Researcher: The target is a STAS domain-containing protein from Hamadaea: MTPSDFEAWSVAGPDGEVTVFLRGELDLSAGGRARQALLGAITRGGGHLIVDVSNLAFIDATGVRDLMTAQLAAEAAGQPMRVIGAQGIVATVLRLLQFVDDADASSVPPQPPARRRGSS

The starting binder is a nanobody: EVQLVESGGGLVQPGGSLRLSCVGSGRTLSDYSMGWYRQAPGQEPEFLARIFANGFTKYADSVKGRFTISRDLAKSTVYLQMDYLKPEDTAVYYCNAVDIDTLRQAWGQGTQVTVSS

The two are predicted to dock like this:
């Protein structure tokens, strides 16, 4: 039990909105703390759940599954979940899975391969 | 890796409907986040819909209410039901799969949809 690079905390906002801040590297070493913070912020009949990842330096498959779990729970609770502030590699991953549409409009969207020739 | 083949495209009149299919081979689709994109000539690809490995669905605002993504895991197939088609829906439609564990993606070859009277 050592301090890790990863931190999560929440701040209540107006109209039942809750913002969860994720900082550091969201991977297996986060020990489920992101999932716990996200699920703990889901309130029955509350407003939006905002997940601010502007200080998140890294995310892998473990972190993606944490976000997927939170998204499903938020939907079940009737709370829209939005992820904001993604940068760098985190933005690349989250855009690939449509977690962030409007947080970084300048990111290159996933691209299908160029359509190939009709003859060869 | 999973290999994807789209089908169901064709010529349809405005107001009509089409159902696109995307068959995956090599792997079960339950481990994938599956999506549909389209691209018209000279335009950037446009996200349409995604069905996540856990069953959650997400739609682009431009098609919400007209398009429905679904899947049949036993057949390793993802569908895009497209209703109330407009000439603006004319494009090549692509199926996309993202392996949740590796975050690698695969694309199909695309199927042409043309909406014209």
């Amino acid at each position: 039990m050592t301090p890790s690079d990863f931190e999560a905390w929440s701040v209540a906002g107006p109209d039942g909105e809750v913002t969860v801040f994720l900082r550091g590297e969201l991977d297996l070493s986060a020990g489920g703390r992101a999932r716990q913070a996200l699920l703990g912020a889901i309130t029955r009949g509350g407003g939006h759940l905002i997940v601010d990842v502007s200080n998140l330096a890294f995310i892998d498959a473990t972190g993606v599954r944490d976000l997927m779990t939170a998204q499903l729970a938020a939907e079940a609770a009737g709370q829209p979940m939005r992820v904001i502030g993604a940068q760098g590699i985190v933005a690349t991953v989250l855009r690939l899975l449509q977690f962030v549409d409007d947080a970084d409009a300048s990111s290159v969207p996933p691209q299908p391969p160029a359509r190939r020739r009709g003859s060869s | 890796e999973v290999q994807l083949v789209e089908s169901g495209g064709g010529l349809v009149q405005p107001g009509g409907s089409l159902r696109l299919s995307c068959v995956g081979s090599g792997r079960t689709l339950s481990d994938y986040s599956m999506g549909w994109y389209r691209q018209a000539p000279g335009q950037e690809p446009e996200f349409l819909a995604r069905i996540f490995a856990n069953g959650f669905t997400k739609y682009a605002d431009s098609v919400k209410g007209r398009f429905t993504i679904s899947r049949d895991l036993a057949k390793s197939t993802v569908y895009l039901q497209m209703d109330y088609l407009k000439p603006e829906d004319t494009a090549v439609y692509y199926c996309n799969a993202v392996d949740i564990d590796t975050l690698r993606q695969a694309w199909g070859q695309g199927t042409q949809v043309t909406v014209s009277s």

How does it sit?

Modeller: All structures and outcomes here are computed, not measured. Numbering runs sequentially along each chain, without an antibody scheme. The binder's CDR2 and CDR3 cover helical target residues, including R65, M68, L96 and L97. Binder Y37, F47, R50 and K58 surround target Q98, while framework P45, Y94, W107 and Q109 meet the target's proline-rich stretch from P110 to R115.

Researcher: Binder F56, in CDR2, rests on target Q71 and E75. Binder D101, in CDR3, forms a salt bridge with target R65. Evaluate F56L with D101G: better, worse or equivalent?

Modeller: A worse binder, by prediction. Leucine keeps both contacts and adds target L72, but glycine gives up the salt bridge, and binder R50 loses its hydrogen bond to target Q98. The missing charge pair is a plausible cause, though neither substitution is isolated.

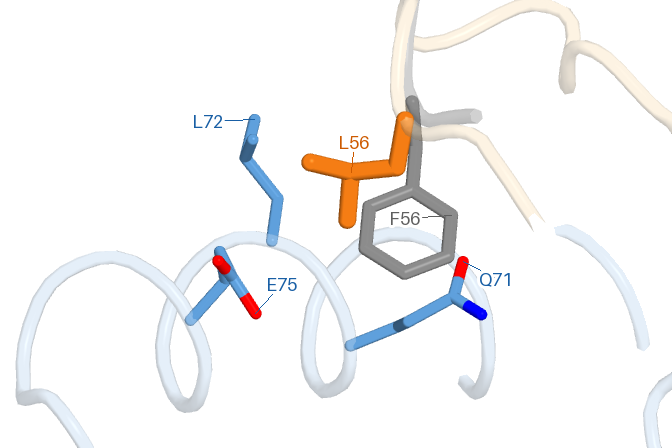
F56L beside target Q71, L72 and E75, with the old side chain gray, the new one orange and target residues blue. Here and below, any dashes link polar atoms that lie close in one sampled model; the description keeps to bonds found in a majority of the models.

Researcher: Binder R50, in CDR2, lies against target L97 and Q98, hydrogen-bonding to Q98 and the L96 backbone. Should I prioritize R50F with F56T?

Modeller: No, predicted binding falls sharply, and no reliable pose emerges. Phenylalanine cannot donate those hydrogen bonds and threonine offers less surface, so either might contribute.

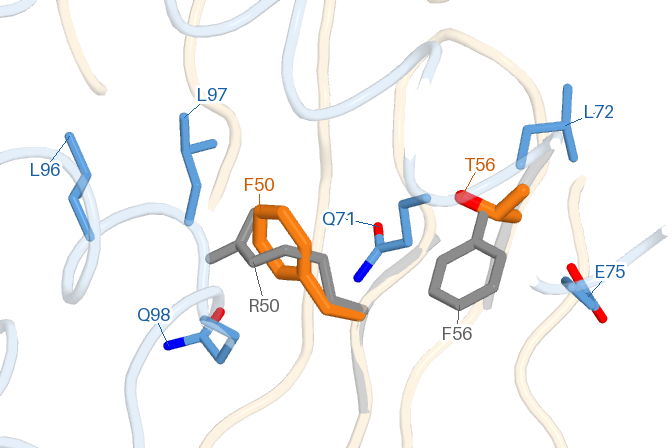
R50F and F56T, overlaid on the earlier pose, with target Q71, L72, E75, L96, L97 and Q98.

Researcher: How does R50K alone affect recognition at that same site?

Modeller: Predicted recognition suffers badly, with no trustworthy placement. Positive charge seems insufficient: lysine lacks arginine's reach and its flat group of several hydrogen-bond donors.

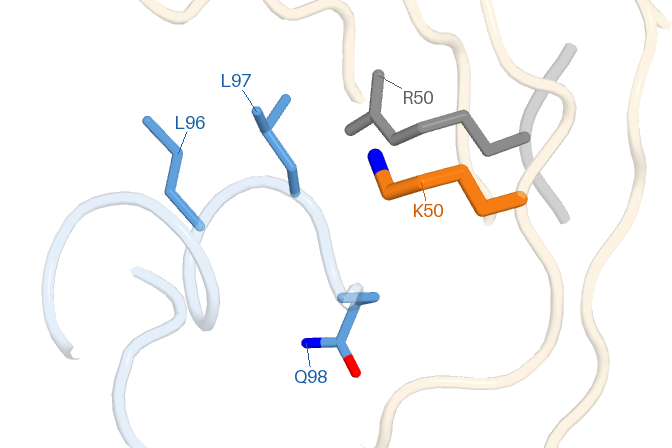
R50K with target L96, L97 and Q98.

Researcher: Binder A53, in CDR2, grazes target M68, and V98, in CDR3, sits on target L96 and L97. Would A53G with V98A be a gain or a loss?

Modeller: A large predicted loss, leaving the pose uncertain. Glycine may loosen the loop, while alanine may cover the leucines poorly.

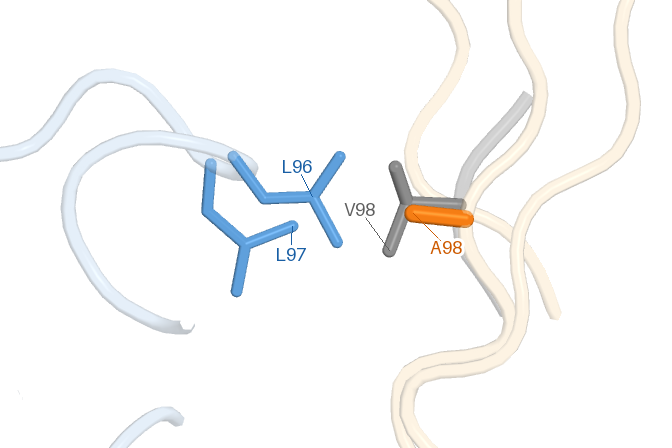
V98A with target L96 and L97.

Researcher: Binder N54, in CDR2, leans on target M68. Is N54F better, worse or equivalent?

Modeller: Far worse in the model, with no dependable pose. Perhaps a bulky, rigid ring cannot fit against this helix.

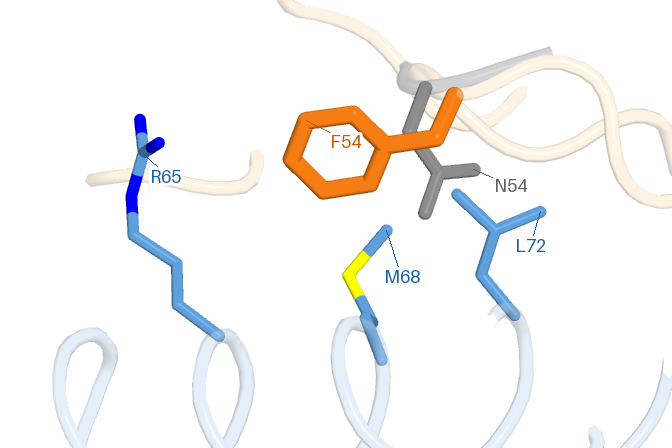
N54F with target R65, M68 and L72.

Researcher: Binder I100, in CDR3, contacts target R65 and M68. Is I100S worth prioritizing?

Modeller: No, expected binding drops steeply and the placement is unresolved. A small polar side chain may suit this largely greasy patch poorly.

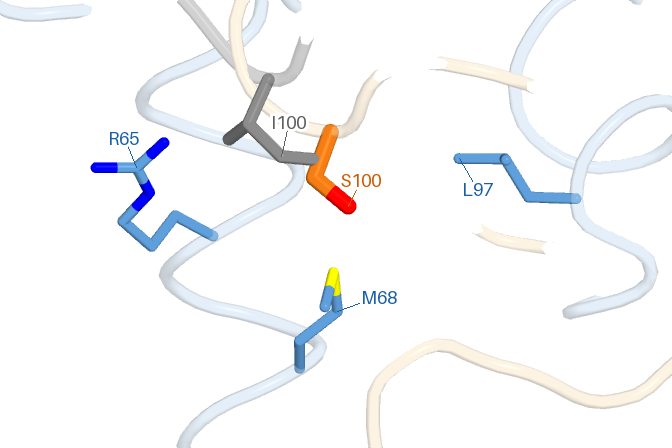
I100S with target R65, M68 and L97.

Researcher: What happens to recognition with I100F plus Q105R? Binder Q105, also in CDR3, touches target L96.

Modeller: It is predicted to suffer greatly, without a credible pose. The ring might crowd the helix, or arginine might be unwelcome beside the leucine; this mutant cannot distinguish them.

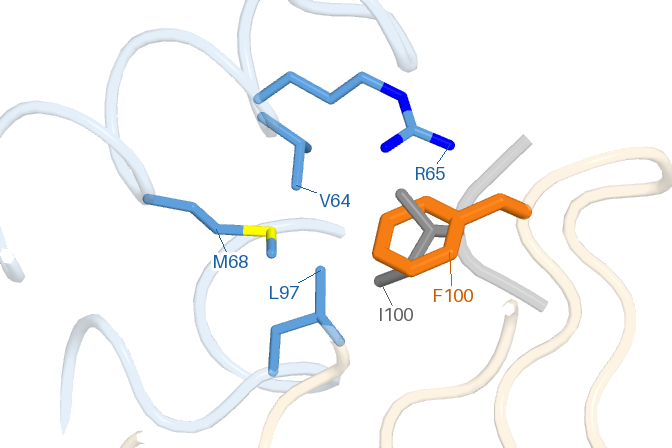
I100F, overlaid on the earlier pose, with target V64, R65, M68 and L97.

Researcher: Back to binder A53, at the edge of target M68. Is A53P a gain or a loss?

Modeller: A predicted gain, so this mutant becomes the current lead. Proline settles against M68, and binder I100 now reaches target V64 and L97. The ring probably stiffens CDR2 while adding nonpolar contact. Binder R50 loses both hydrogen bonds, so those alone cannot explain its sensitivity.

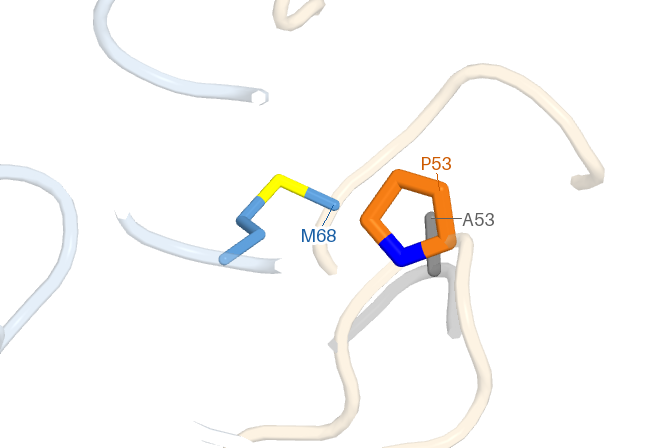
A53P with target M68.

Researcher: Binder D101 pairs with target R65, and L103, in CDR3, rests on target V93. Evaluate D101Y with L103V against the current lead.

Modeller: A much worse binder, the prediction says, with no convincing pose. Losing the charge pair, shortening the leucine, or both could be responsible.

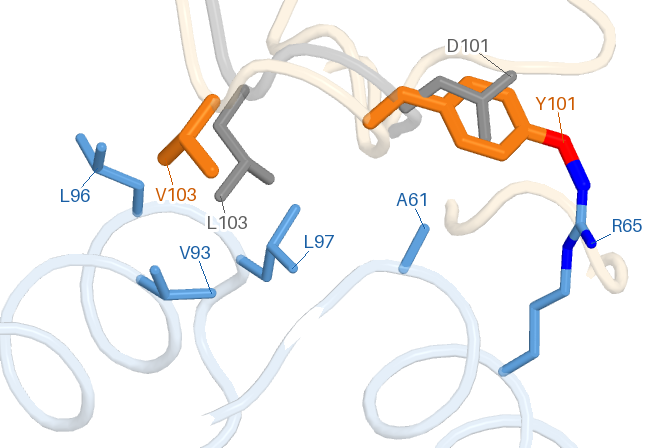
D101Y and L103V with target A61, R65, V93, L96 and L97.

Researcher: Binder R50 now lies along target L97 and Q98, while N54 touches target M68 and hydrogen-bonds to its backbone. Should I prioritize R50Y with N54S?

Modeller: No, modelled binding falls a long way. Tyrosine keeps arginine's contacts, but serine loses the hydrogen bond and only brushes target L72. Binder F52 also leaves target L97, suggesting that CDR2 sits less snugly.

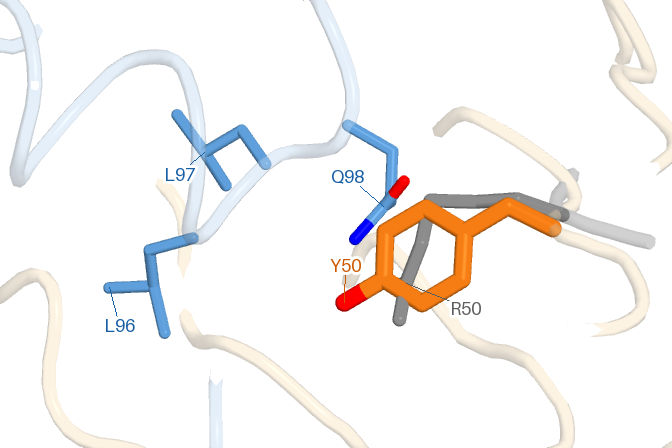
R50Y with target L96, L97 and Q98.

Researcher: Binder F52, in CDR2, nestles among target M68, L97 and F99, while Q105 now only skims target L96. I wonder how F52Y with Q105E affects recognition.

Modeller: Predicted recognition improves, and both join the current lead. Tyrosine retains the ring's contacts and adds a hydrogen bond to the target's L97 backbone, while glutamate lies closer against L96. A hydroxyl anchoring an already seated ring is an attractive explanation, but the credit cannot be divided.

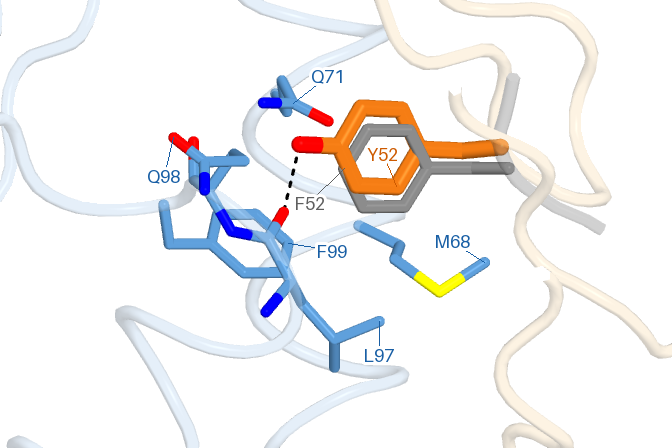
F52Y with target M68, Q71, L97, Q98 and F99.

Researcher: Binder F56 currently covers target Q71, L72 and E75. Would F56Y be a gain or a loss?

Modeller: Neither, as predicted, so the current lead stands. Tyrosine keeps Q71 and E75 but loses L72, and binder L103 picks up target D60. The hydroxyl apparently finds no useful partner.

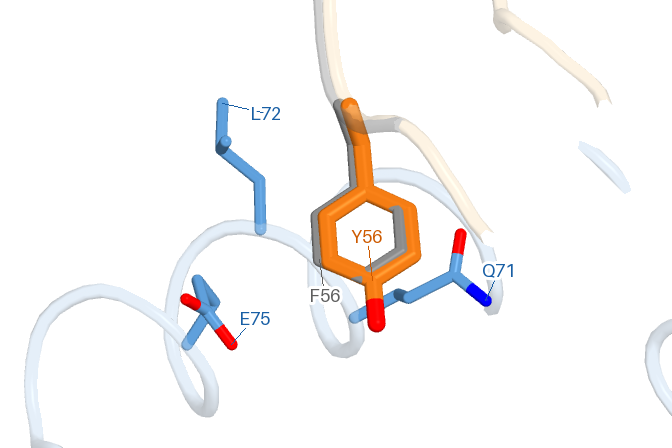
F56Y with target Q71, L72 and E75.

Researcher: In CDR1, binder D31 lightly touches target R65, and S33 lightly touches target L97. Is D31N with S33A better, worse or equivalent?

Modeller: A better binder in the prediction, and the current lead takes both. Asparagine hydrogen-bonds to R65, while alanine remains marginal to L97. Binder R50 regains both hydrogen bonds, though it packs less on target Q98, and L103 reaches target D60. A well-placed neutral amide may serve better than a loosely placed charge, but alanine could also matter.

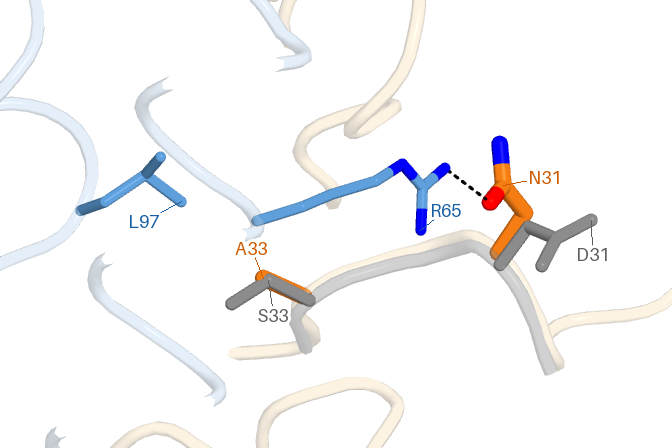
D31N and S33A with target R65 and L97.

Researcher: Should I prioritize F56I, where the binder's ring meets target Q71, L72 and E75?

Modeller: No particular reason; predicted binding is essentially unchanged, and F56 stays. Isoleucine reaches all three, suggesting that nonpolar bulk suffices without a ring.

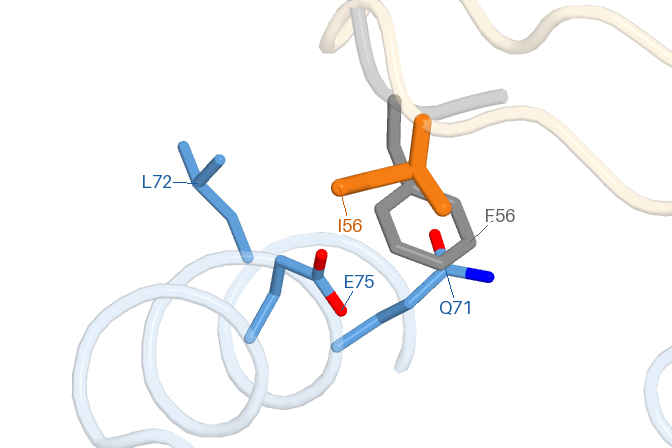
F56I with target Q71, L72 and E75.

Researcher: Binder R50 hydrogen-bonds to target Q98 and the L96 backbone, and L103 touches target D60 and V93. What do R50L and L103G do to recognition?

Modeller: It suffers heavily in the model. Leucine contacts target L97 and Q98 without hydrogen bonds, glycine merely grazes L96, and binder Y52 loses its packing against L97. Both substitutions plausibly weaken the grip on this patch.

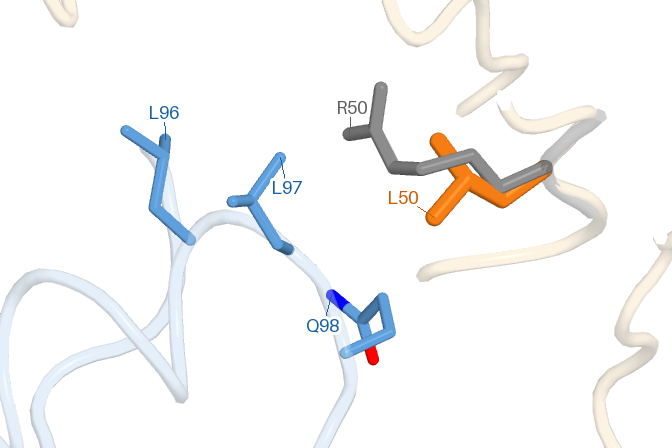
R50L with target L96, L97 and Q98.

Researcher: Binder N54 bonds to the target's M68 backbone and touches L72. Binder I100 spans target V64, R65, M68 and L97. Is N54M with I100A a gain or a loss?

Modeller: Neither; predicted binding is about level, and the current lead is kept. Methionine lies across target M68, T69 and L72, while alanine only brushes A61 and R65. Binder F56 trades target E75 for M68, and L103 gains target A61 and V64. This added packing may offset what isoleucine supplied.

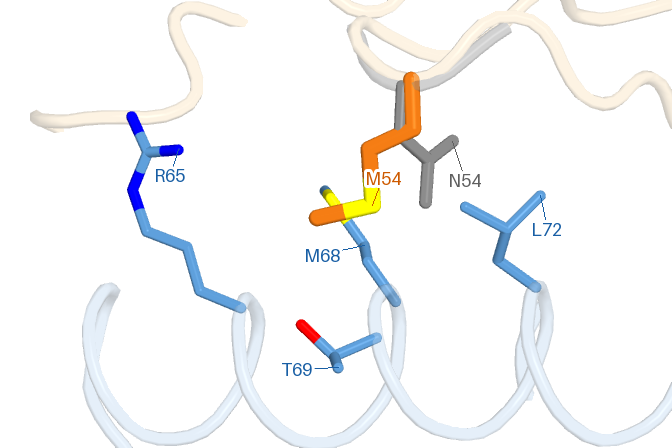
N54M with target R65, M68, T69 and L72.

Researcher: Evaluate R50K with L103N, again replacing the binder's arginine at target L96 and Q98 and its leucine at D60 and V93.

Modeller: A far worse binder, by prediction. Lysine touches target L97 and Q98 without arginine's hydrogen bonds, and asparagine keeps only V93. Binder Y52 gains a bond to the target's Q98 backbone, but both it and I100 lose packing on L97. Lysine alone hurt the starting design, so it may account for much of this.

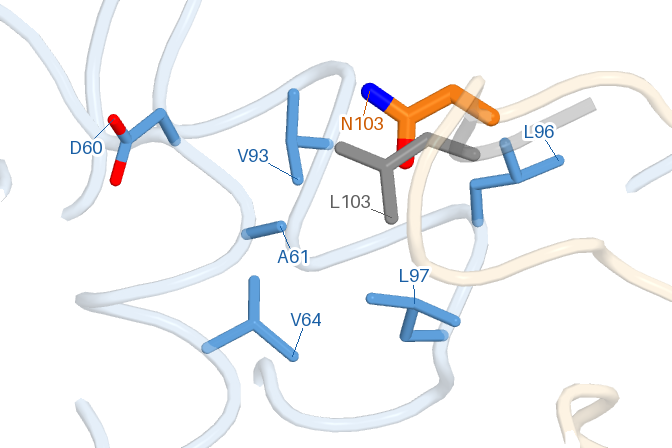
L103N with target D60, A61, V64, V93, L96 and L97.

Researcher: Binder Y52 sits on target L97 and F99, bonding to the L97 backbone, and V98 covers target L96 and L97. Should I prioritize Y52M with V98N?

Modeller: No, expected binding falls markedly. Methionine contacts only target M68, asparagine puts a polar group against both leucines, and binder R50 loses its bond to target Q98. Either the missing ring or the misplaced polarity could explain it.

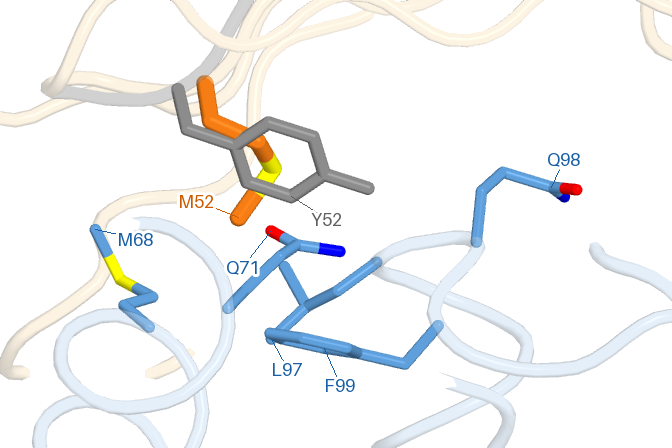
Y52M with target M68, Q71, L97, Q98 and F99.

Researcher: Which design is best overall?

Modeller: The one carrying D31N, S33A, F52Y, A53P and Q105E, predicted to bind far better than the start, with a confidently modelled interface: EVQLVESGGGLVQPGGSLRLSCVGSGRTLSNYAMGWYRQAPGQEPEFLARIYPNGFTKYADSVKGRFTISRDLAKSTVYLQMDYLKPEDTAVYYCNAVDIDTLREAWGQGTQVTVSS

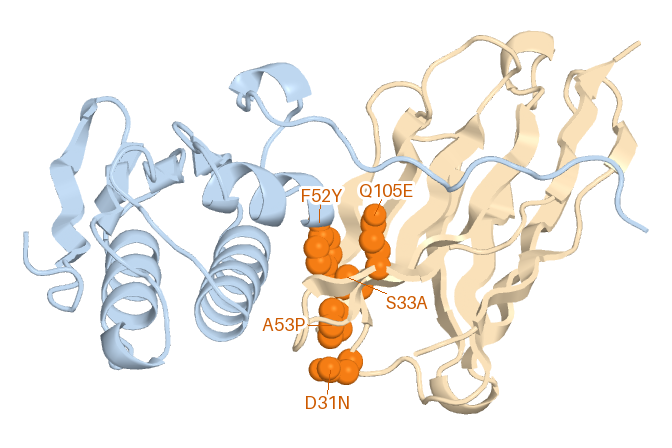
The whole final complex, with the target pale blue, the binder pale orange and side chains differing from the start as orange spheres.

Researcher: So what does this target want from a binder?

Modeller: The predictions favor nonpolar cover over target M68, V93, L96 and L97, bordered by well-placed hydrogen bonds. On the binder, that means arginine at 50, which no mutant replaces without a large predicted loss, tyrosine at 52, proline at 53, and hydrophobic V98 and L103. Binder N31 and D101 supply polar partners for target R65. A33 and E105 come with improved mutants, though their own contributions are unknown, and the framework contacts persist untested.

Binder position 56 accepts phenylalanine, tyrosine or isoleucine. I100 packs broadly, yet alanine is tolerated there alongside M54. The predictions argue against replacing R50, even with lysine, and against phenylalanine at 54 or serine at 100. From paired substitutions only, they also discourage removing the charge at 101 or putting small or polar side chains at 98 and 103.